A tryptophan on one of the target's β-strands was the most distinctive residue of this site, set among valines and a leucine and bordered by charged side chains and proline-bearing loops. The target was an ester cyclase from the Terrabacteria group, possibly a single domain of the full protein, and the binder was a 70-residue minibinder built from two helices.

Target sequence: MDAHRNKQNLQRLYDEVMNDHRVDAADELITPDRPDHDPNLPPEFTEGREGFKRLFEMFIEAFPDLSFRNEHMVAEGDLVAAHSLMRGTHRGAFMGIPPTGRSFSVYASDVCRFTDDGLISEHWGVFDMGSLMGQLGVSPPDRA

Starting binder sequence: MSEKEKKLLEFLEGQLEKFSENAEVIAELKEKAEKNGNPEGKKVVKEFKRLKRKAMRIIDRLIEEIKEED

A model of the two together, with the target as the first chain:
Amino acid sequence: MDAHRNKQNLQRLYDEVMNDHRVDAADELITPDRPDHDPNLPPEFTEGREGFKRLFEMFIEAFPDLSFRNEHMVAEGDLVAAHSLMRGTHRGAFMGIPPTGRSFSVYASDVCRFTDDGLISEHWGVFDMGSLMGQLGVSPPDRA
Amino acid sequence: MSEKEKKLLEFLEGQLEKFSENAEVIAELKEKAEKNGNPEGKKVVKEFKRLKRKAMRIIDRLIEEIKEED
């Protein structure tokens, strides 16, 4: 078990995939069948490495300047957890919502489990979707 | 309740169950961080729980609104 290496590999995911938008770099970092337990995600985005890649392609199409800045990252055993500031500008359609031109800045928290070889094998996460939608000026359905 | 509303309700209730199922990994992370005296781990656990609670409250509100509509 190498917690330092696992932490470095999660940092690589943020740097190469999530911030540089080199989505195919995930092929070196994530197991093919990685389960994702993020309840905010539709099913087509939660199954395996390909689900993650579809999710991220959707996000960067909507927010071409999408970025994550890790505020905290900790490794414990085979887990690495991060708390990050997620930012973007709404320039493409997002889940059927036409671009608003507005920017967002919201928090996300993620926990990843790693294989002995340093690949991400399981993910639990949450991001502040409610604040994101509010900052884009998209009304929640319940305020009418 | 329409068929569309029934499917949305089932989806939302499933999301709440998924949040309940991640409690074990959060507890594992918290326990290890406490044993190792890792204040960074405590902070990440606190923030994860905060975001989780916020998301669950929004889902609960949507569920109640669907059940109140005709």
């Amino acid at each position: 078990m190498d917690a330092h290496r696992n932490k470095q590999n999660l940092q690589r995911l943020y740097d190469e995939v999530m911030n540089d938008h080199r989505v195919d770099a995930a092929d070196e970092l994530i197991t093919p069948d990685r389960p994702d337990h993020d309840p905010n995600l539709p099913p087509e985005f939660t199954e395996g490495r390909e689900g993650f890649k579809r999710l991220f392609e959707m996000f960067i199409e909507a927010f071409p300047d999408l970025s994550f800045r890790n505020e905290h990252m900790v490794a414990e055993g085979d887990l690495v957890a991060a708390h990050s500031l997620m930012r973007g500008t709404h320039r493409g359609a997002f889940m059927g919502i036409p671009p608003t031109g507005r920017s967002f800045s919201v928090y996300a928290s993620d926990v990843c489990r790693f294989t002995d070889d340093g690949l991400i094998s399981e993910h639990w996460g949450v991001f502040d979707m409610g604040s994101l939608m509010g900052q884009l000026g998209v009304s929640p359905p319940d305020r009418a | 309740m329409s068929e569309k509303e029934k499917k949305l309700l089932e989806f939302l209730e499933g999301q709440l169950e998924k949040f309940s199922e991640n409690a074990e990994v959060i507890a594992e992370l918290k326990e290890k961080a406490e044993k190792n005296g890792n204040p960074e781990g405590k902070k990440v656990v606190k923030e994860f729980k905060r975001l989780k609670r916020k998301a669950m409250r929004i889902i609960d509100r949507l569920i109640e609104e669907i059940k109140e509509e005709d």

All the structures and binding outcomes described here came from computation, and none was measured.

In the starting model, the binder's first helix laid Asn22 and Val25 against that tryptophan, Trp124. Earlier in the helix, Gln15, Lys18 and Phe19 gathered around the target's Pro39, while its far end and the following loop met the target's Glu76. The binder's second helix crossed the sheet, with Val44, Phe48 and Leu51 facing the strands. Each candidate carried one edit and was compared with the parent, the best design up to that point.

Glu65→Gln, near the end of the binder's second helix, was predicted to be tolerated, scoring about level with the parent. Neither side chain kept a steady contact with the target, so the charge removed had no evident partner. Small adjustments elsewhere made no net difference, and the edit was not kept.

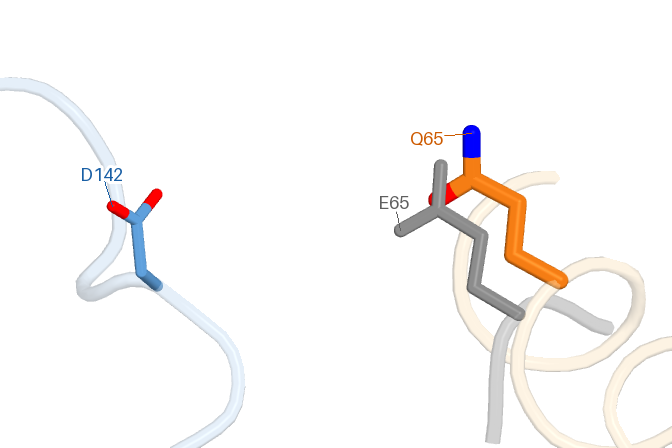
Glu65→Gln is shown near the target's Asp142, with the old side chain in gray, the new one in orange and target residues in blue. Each close-up shows one of several predicted models, with close polar atoms joined by dashes; some don't hold up in repeat predictions, and the text doesn't count them.

Ala33→Asp, late in the first helix, was computed to be strongly unfavorable. The alanine had rested against the target's Glu76, and with aspartate the model could not place the binder with confidence. That left no reliable new contacts to read, but a larger side chain probably fitted poorly here, and its negative charge may also have repelled the glutamate.

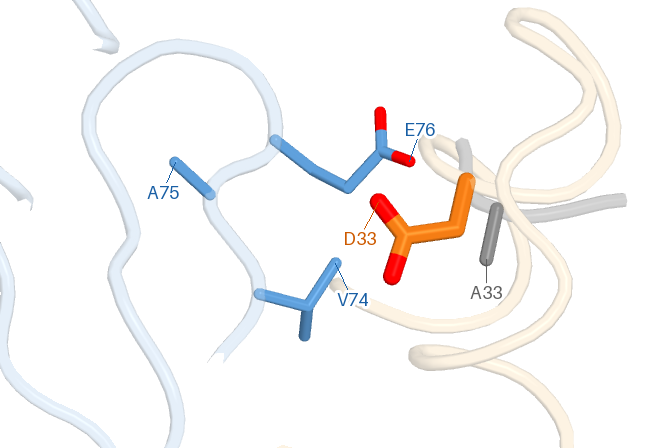
Ala33→Asp is shown with the variant laid onto the parent's pose, beside the target's Val74, Ala75 and Glu76.

With Glu40→Gln, at the start of the second helix, the candidate scored below the parent. The glutamate had lain against the target's His72 and formed a hydrogen bond with it, whereas the glutamine leaned on Val74. The binder's Leu51 also lost touch with the target's Ser109. Since the two side chains are nearly the same size, the loss of the carboxylate and its hold on the histidine was the likely cost.

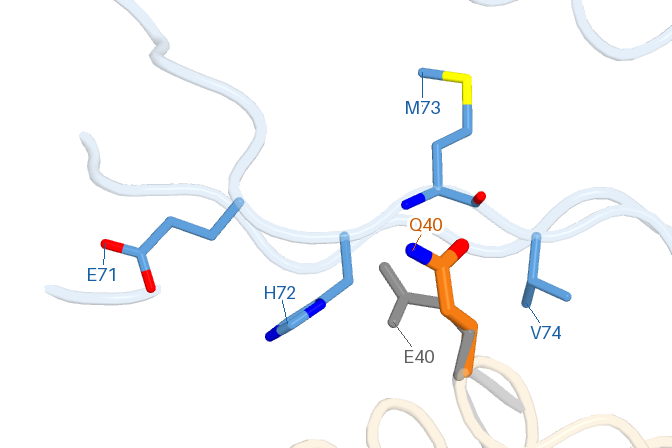
Glu40→Gln is shown with the target's Glu71, His72, Met73 and Val74.

Glu28→Lys, in the first helix, made the binder far less likely to bind, by the model. Glu28 had touched the target's Leu79 and formed a salt bridge with Arg113, although it also sat close to the like-charged Asp78. Lysine might have suited that aspartate, yet no trustworthy pose emerged. I would infer that turning the attraction to Arg113 into a repulsion outweighed any such relief.

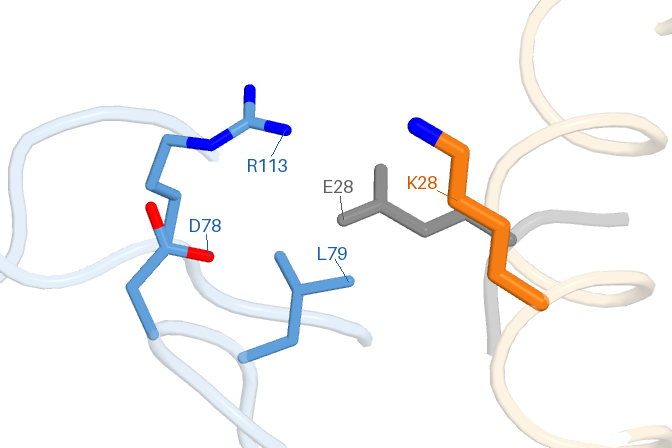
Glu28→Lys is shown with the target's Asp78, Leu79 and Arg113.

Glu47→Tyr, in the second helix, left the predicted binding essentially unchanged. The glutamate had rested on the target's His83, and the tyrosine did the same. An aromatic ring can stack well on a histidine, but this one found no additional partner and was not carried forward.

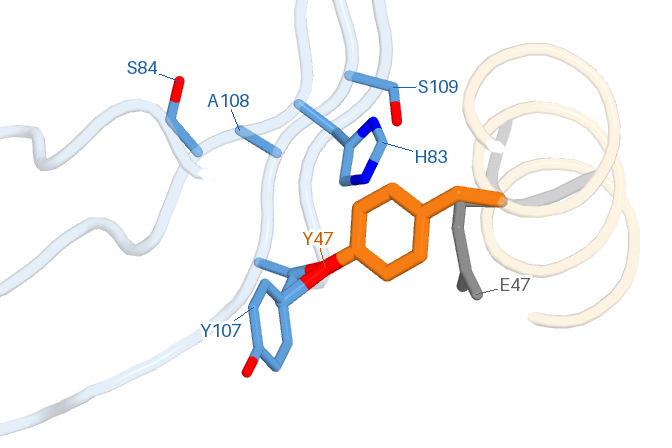
Glu47→Tyr is shown with the target's His83, Ser84, Tyr107, Ala108 and Ser109.

Glu47→Lys reversed the charge at the same position and was computed to be neutral. Lysine kept the contact with the target's His83 and also reached His72, while the binder's Glu40 picked up Val74. With acidic, aromatic and basic residues all faring alike, the position seemed to offer only a general surface to lean on the histidine. The parent stayed as it was.

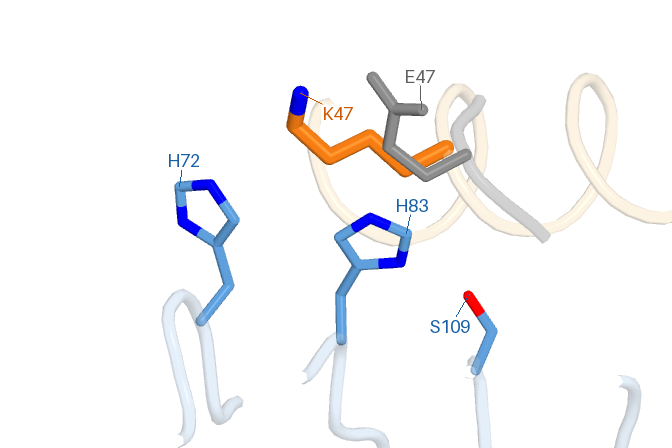
Glu47→Lys is shown with the target's His72, His83 and Ser109.

The candidate with Glu65→Asn scored about the same as the parent. Where the glutamate had no lasting contact, the shorter amide just brushed Asp142 and Arg143 in the target's C-terminal tail. Such a glancing encounter apparently added nothing, in keeping with the glutamine result, and the edit was set aside.

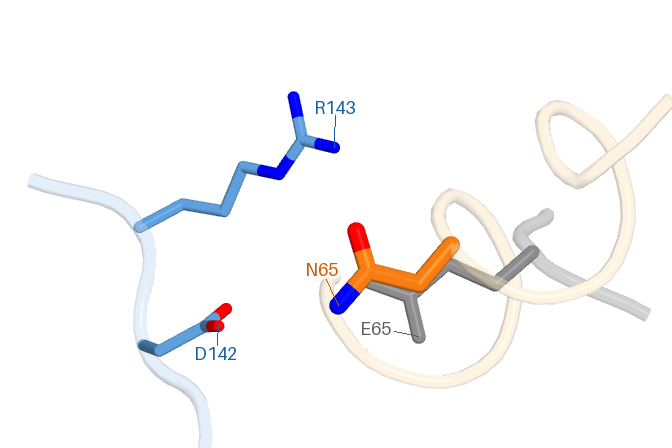
Glu65→Asn is shown with the target's Asp142 and Arg143.

Glu40→Asn was expected to give a much weaker binder. The hydrogen bond to the target's His72 disappeared, and the asparagine only grazed His72, Met73 and Val74. Further along the helix, the binder's Leu51 exchanged the target's Ser109 for His83. Glutamine had given up the charge alone, whereas asparagine gave up both charge and reach, which plausibly explained the larger penalty.

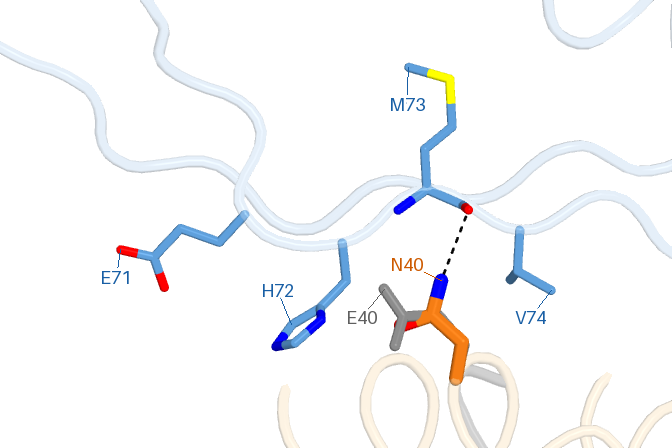
The binder's Glu40→Asn edit is shown with the target's Glu71, His72, Met73 and Val74.

Ala33→Gln was predicted to be severely damaging. Despite its length, glutamine made only faint contact with the target's Glu76, against which alanine had sat snugly, and the binder's nearby Asn38 lost its hydrogen bond to that glutamate. Because this neutral residue fared about as badly as aspartate, charge could not be the whole explanation. A small side chain seemed necessary for the end of the helix to approach the strand.

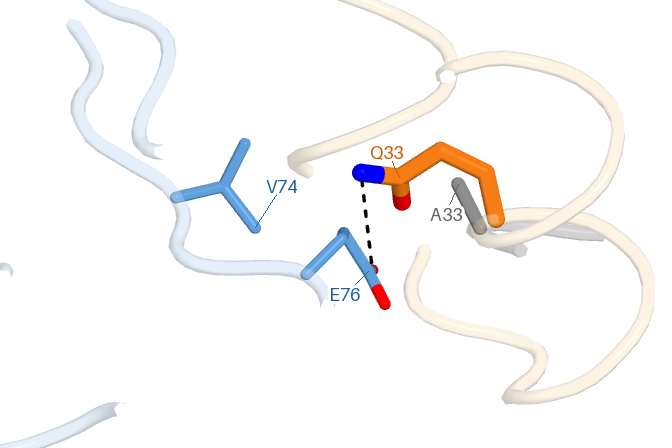
Ala33→Gln is shown with the target's Val74 and Glu76.

Arg61→Gln, toward the end of the second helix, was tolerated in the prediction, with no real gain or loss. Neither residue engaged the target consistently, which suggested that the positive charge contributed little to the interface. The starting design remained the parent.

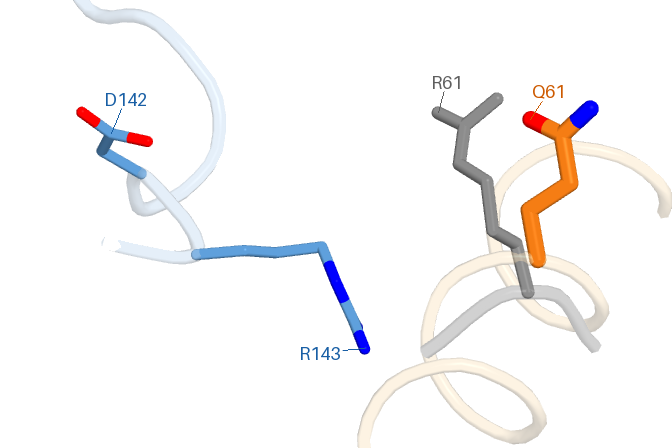
Arg61→Gln is shown with the target's Asp142 and Arg143.

Val25→Ile, in the middle of the first helix, scored above the parent. Valine had contacted the target's Leu79 and Trp124, and isoleucine kept both while extending to Val111. Its one extra carbon probably filled this hydrophobic patch more completely.

The binder also shifted on the target. Its Phe11 and Gln15 gained backbone hydrogen bonds with the target's Asn40, its Glu17 met Pro39, and its Glu28 moved clear of the like-charged Asp78. In exchange, the binder's Leu29 left Glu76 and its Glu40 no longer lay against His72. The benefit may therefore have come from the new seating as much as from local packing. This candidate became the parent.

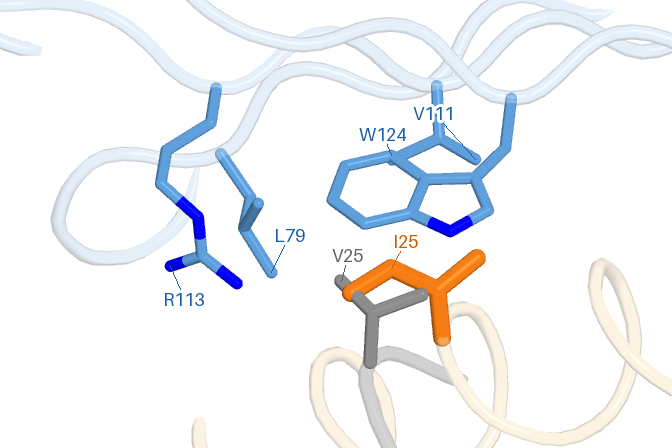
Val25→Ile is shown with the target's Leu79, Val111, Arg113 and Trp124.

Asn36→Lys, at the end of the first helix, was predicted to be advantageous. Asparagine had offered the target's Glu76 a hydrogen bond, while lysine lay along it and formed a salt bridge. A long, positive side chain is a natural partner for an exposed carboxylate, and that pairing likely drove the gain. The binder's Leu29 also settled onto Glu76 and Val80, and its Phe48 onto Val126, although Ile25 and Glu28 came off Leu79 and Asn22 lost a hydrogen bond to the backbone of Gly125. The new parent carried both Ile25 and Lys36.

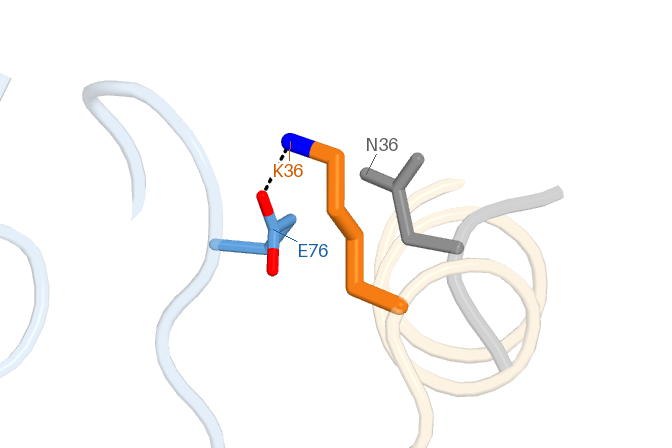
Asn36→Lys is shown with the target's Glu76.

Glu40→Arg scored far below this parent. By now the binder's Glu40 formed a salt bridge with the target's Lys7 and rested on Val74. Arginine scarcely reached Val74 and put a positive charge where the lysine's partner had been. The pose shifted, and the binder's Phe11 and Glu17 lost their hold on the target's Asn40 and Pro39, respectively. Together with the two amides, this suggested a need for a long acidic side chain, whether its partner was His72 or Lys7.

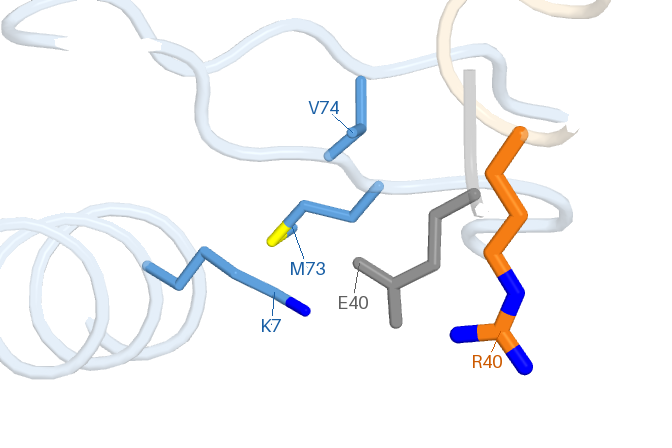
Glu40→Arg is shown with the target's Lys7, Met73 and Val74.

By the model, Leu51→Gln, midway along the second helix, left the binder much less likely to bind. Leucine had nestled among the target's His83, Tyr107, Ala108 and Asp128, and without it no dependable arrangement of the complex was found. An amide in such a sheltered spot must shed water and find new hydrogen bonds, so the likely problem was a polar group replacing a nonpolar anchor.

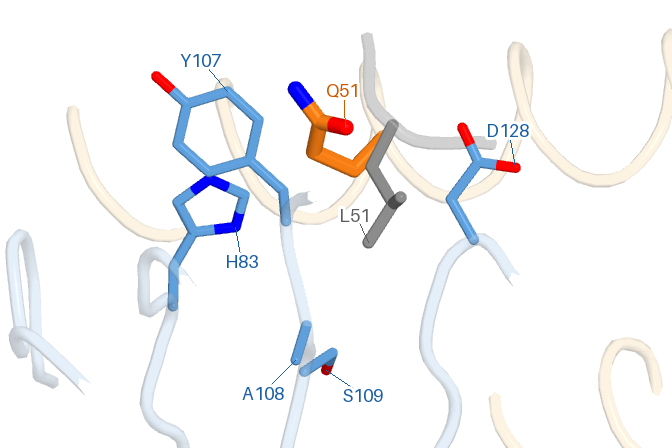
Leu51→Gln is shown with the variant laid onto the parent's pose, beside the target's His83, Tyr107, Ala108, Ser109 and Asp128.

Asp60→Ile, further along the second helix, was computed to be highly unfavorable. Neither residue had a steady contact with the target, so local interactions did not explain the result. At a distance, the binder lost the salt bridges from its Lys36 to Glu76 and from its Glu40 to Lys7, along with the contact from its Leu29 to Val74. Its Ile25 and Glu28 returned to Leu79, and Glu28 paired with Arg113, but this did not compensate. How the edit caused these changes was unclear.

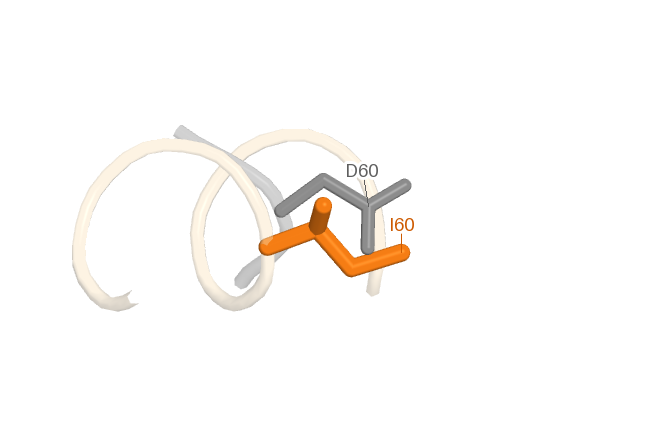
Asp60→Ile is shown with no target residue close enough to be drawn.

Gln15→Lys, in the first helix, was expected to make a weaker binder. Glutamine had made both a backbone hydrogen bond and a further hydrogen bond with the target's Asn40, and lysine lost the backbone one. The pose shifted, with the binder's Phe11 leaving Asn40 and its Glu17 leaving Pro39, despite new contacts from its Phe19 to Pro39 and its Asn22 to the backbone of His37. An amide can both donate and accept hydrogen bonds, while lysine's amino group only donates, which may have made glutamine the better match for this loop.

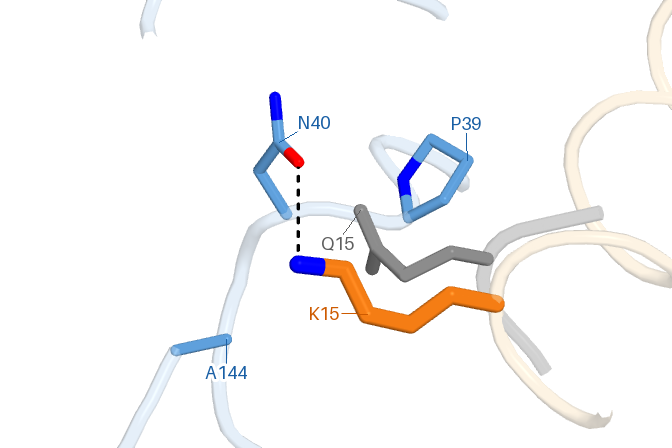
Gln15→Lys is shown with the old binder laid onto the new pose, beside the target's Pro39, Asn40 and Ala144.

Lys32→Arg, late in the first helix, was predicted to be damaging. Lysine had only skimmed the target's Glu76. Arginine did much more, lying against Glu76 and Leu79, donating a hydrogen bond to the Glu76 backbone and forming a salt bridge with Asp78. However, it also approached the target's positively charged Arg113. The binder's Lys36 and Glu40 both lost their salt bridges and its Leu29 left Glu76, so the richer local contacts apparently came at the expense of more useful ones. The edit was not kept.

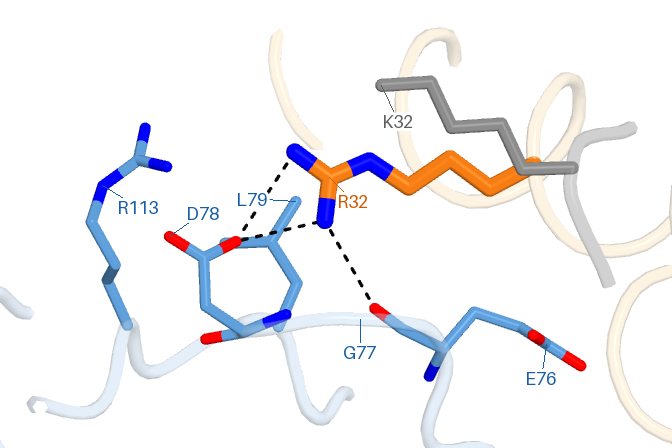
Lys32→Arg is shown with the target's Glu76, Gly77, Asp78, Leu79 and Arg113.

The best design overall combined Val25→Ile and Asn36→Lys. It scored far above the starting design, and its interface was predicted with confidence.

Final binder sequence: MSEKEKKLLEFLEGQLEKFSENAEIIAELKEKAEKKGNPEGKKVVKEFKRLKRKAMRIIDRLIEEIKEED

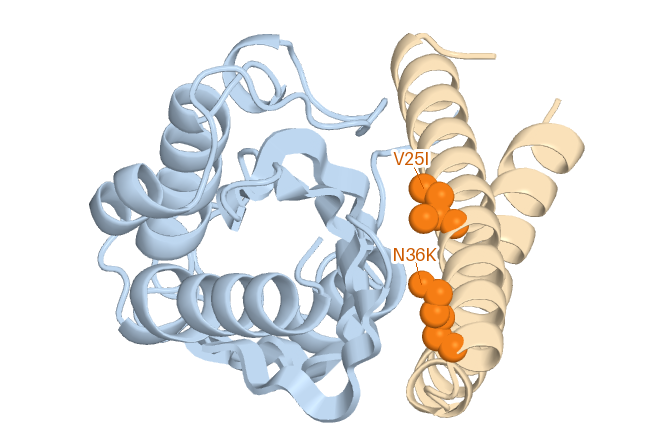
The whole final complex is shown with the target in pale blue, the binder in pale orange and the side chains that differ from the start as orange spheres.

For this target, the predictions favored nonpolar side chains across the sheet, with specific polar partners around its rim. On the binder, isoleucine was preferred to valine at position 25 against the target's Trp124, and leucine to glutamine at position 51 beside Tyr107 and Ala108. The binder's Phe19, Ile26, Leu29, Val44 and Phe48 completed that surface in the model, although none was varied. At the rim, the predictions favored lysine at binder position 36 for the target's Glu76, glutamate at 40 near Lys7 and His72, glutamine at 15 for the Asn40 loop, and a small alanine at 33.

Binder positions 47, 61 and 65 accepted the substitutions tried without predicted benefit. The changes to avoid, by the model, were a larger residue at 33, a neutral or positive one at 40, a polar one at 51, and lysine at 15. Lysine at 28 and arginine at 32, both near the target's Arg113, were also disfavored. So was isoleucine at 60, a caution that a position with no steady target contact was not necessarily free to change.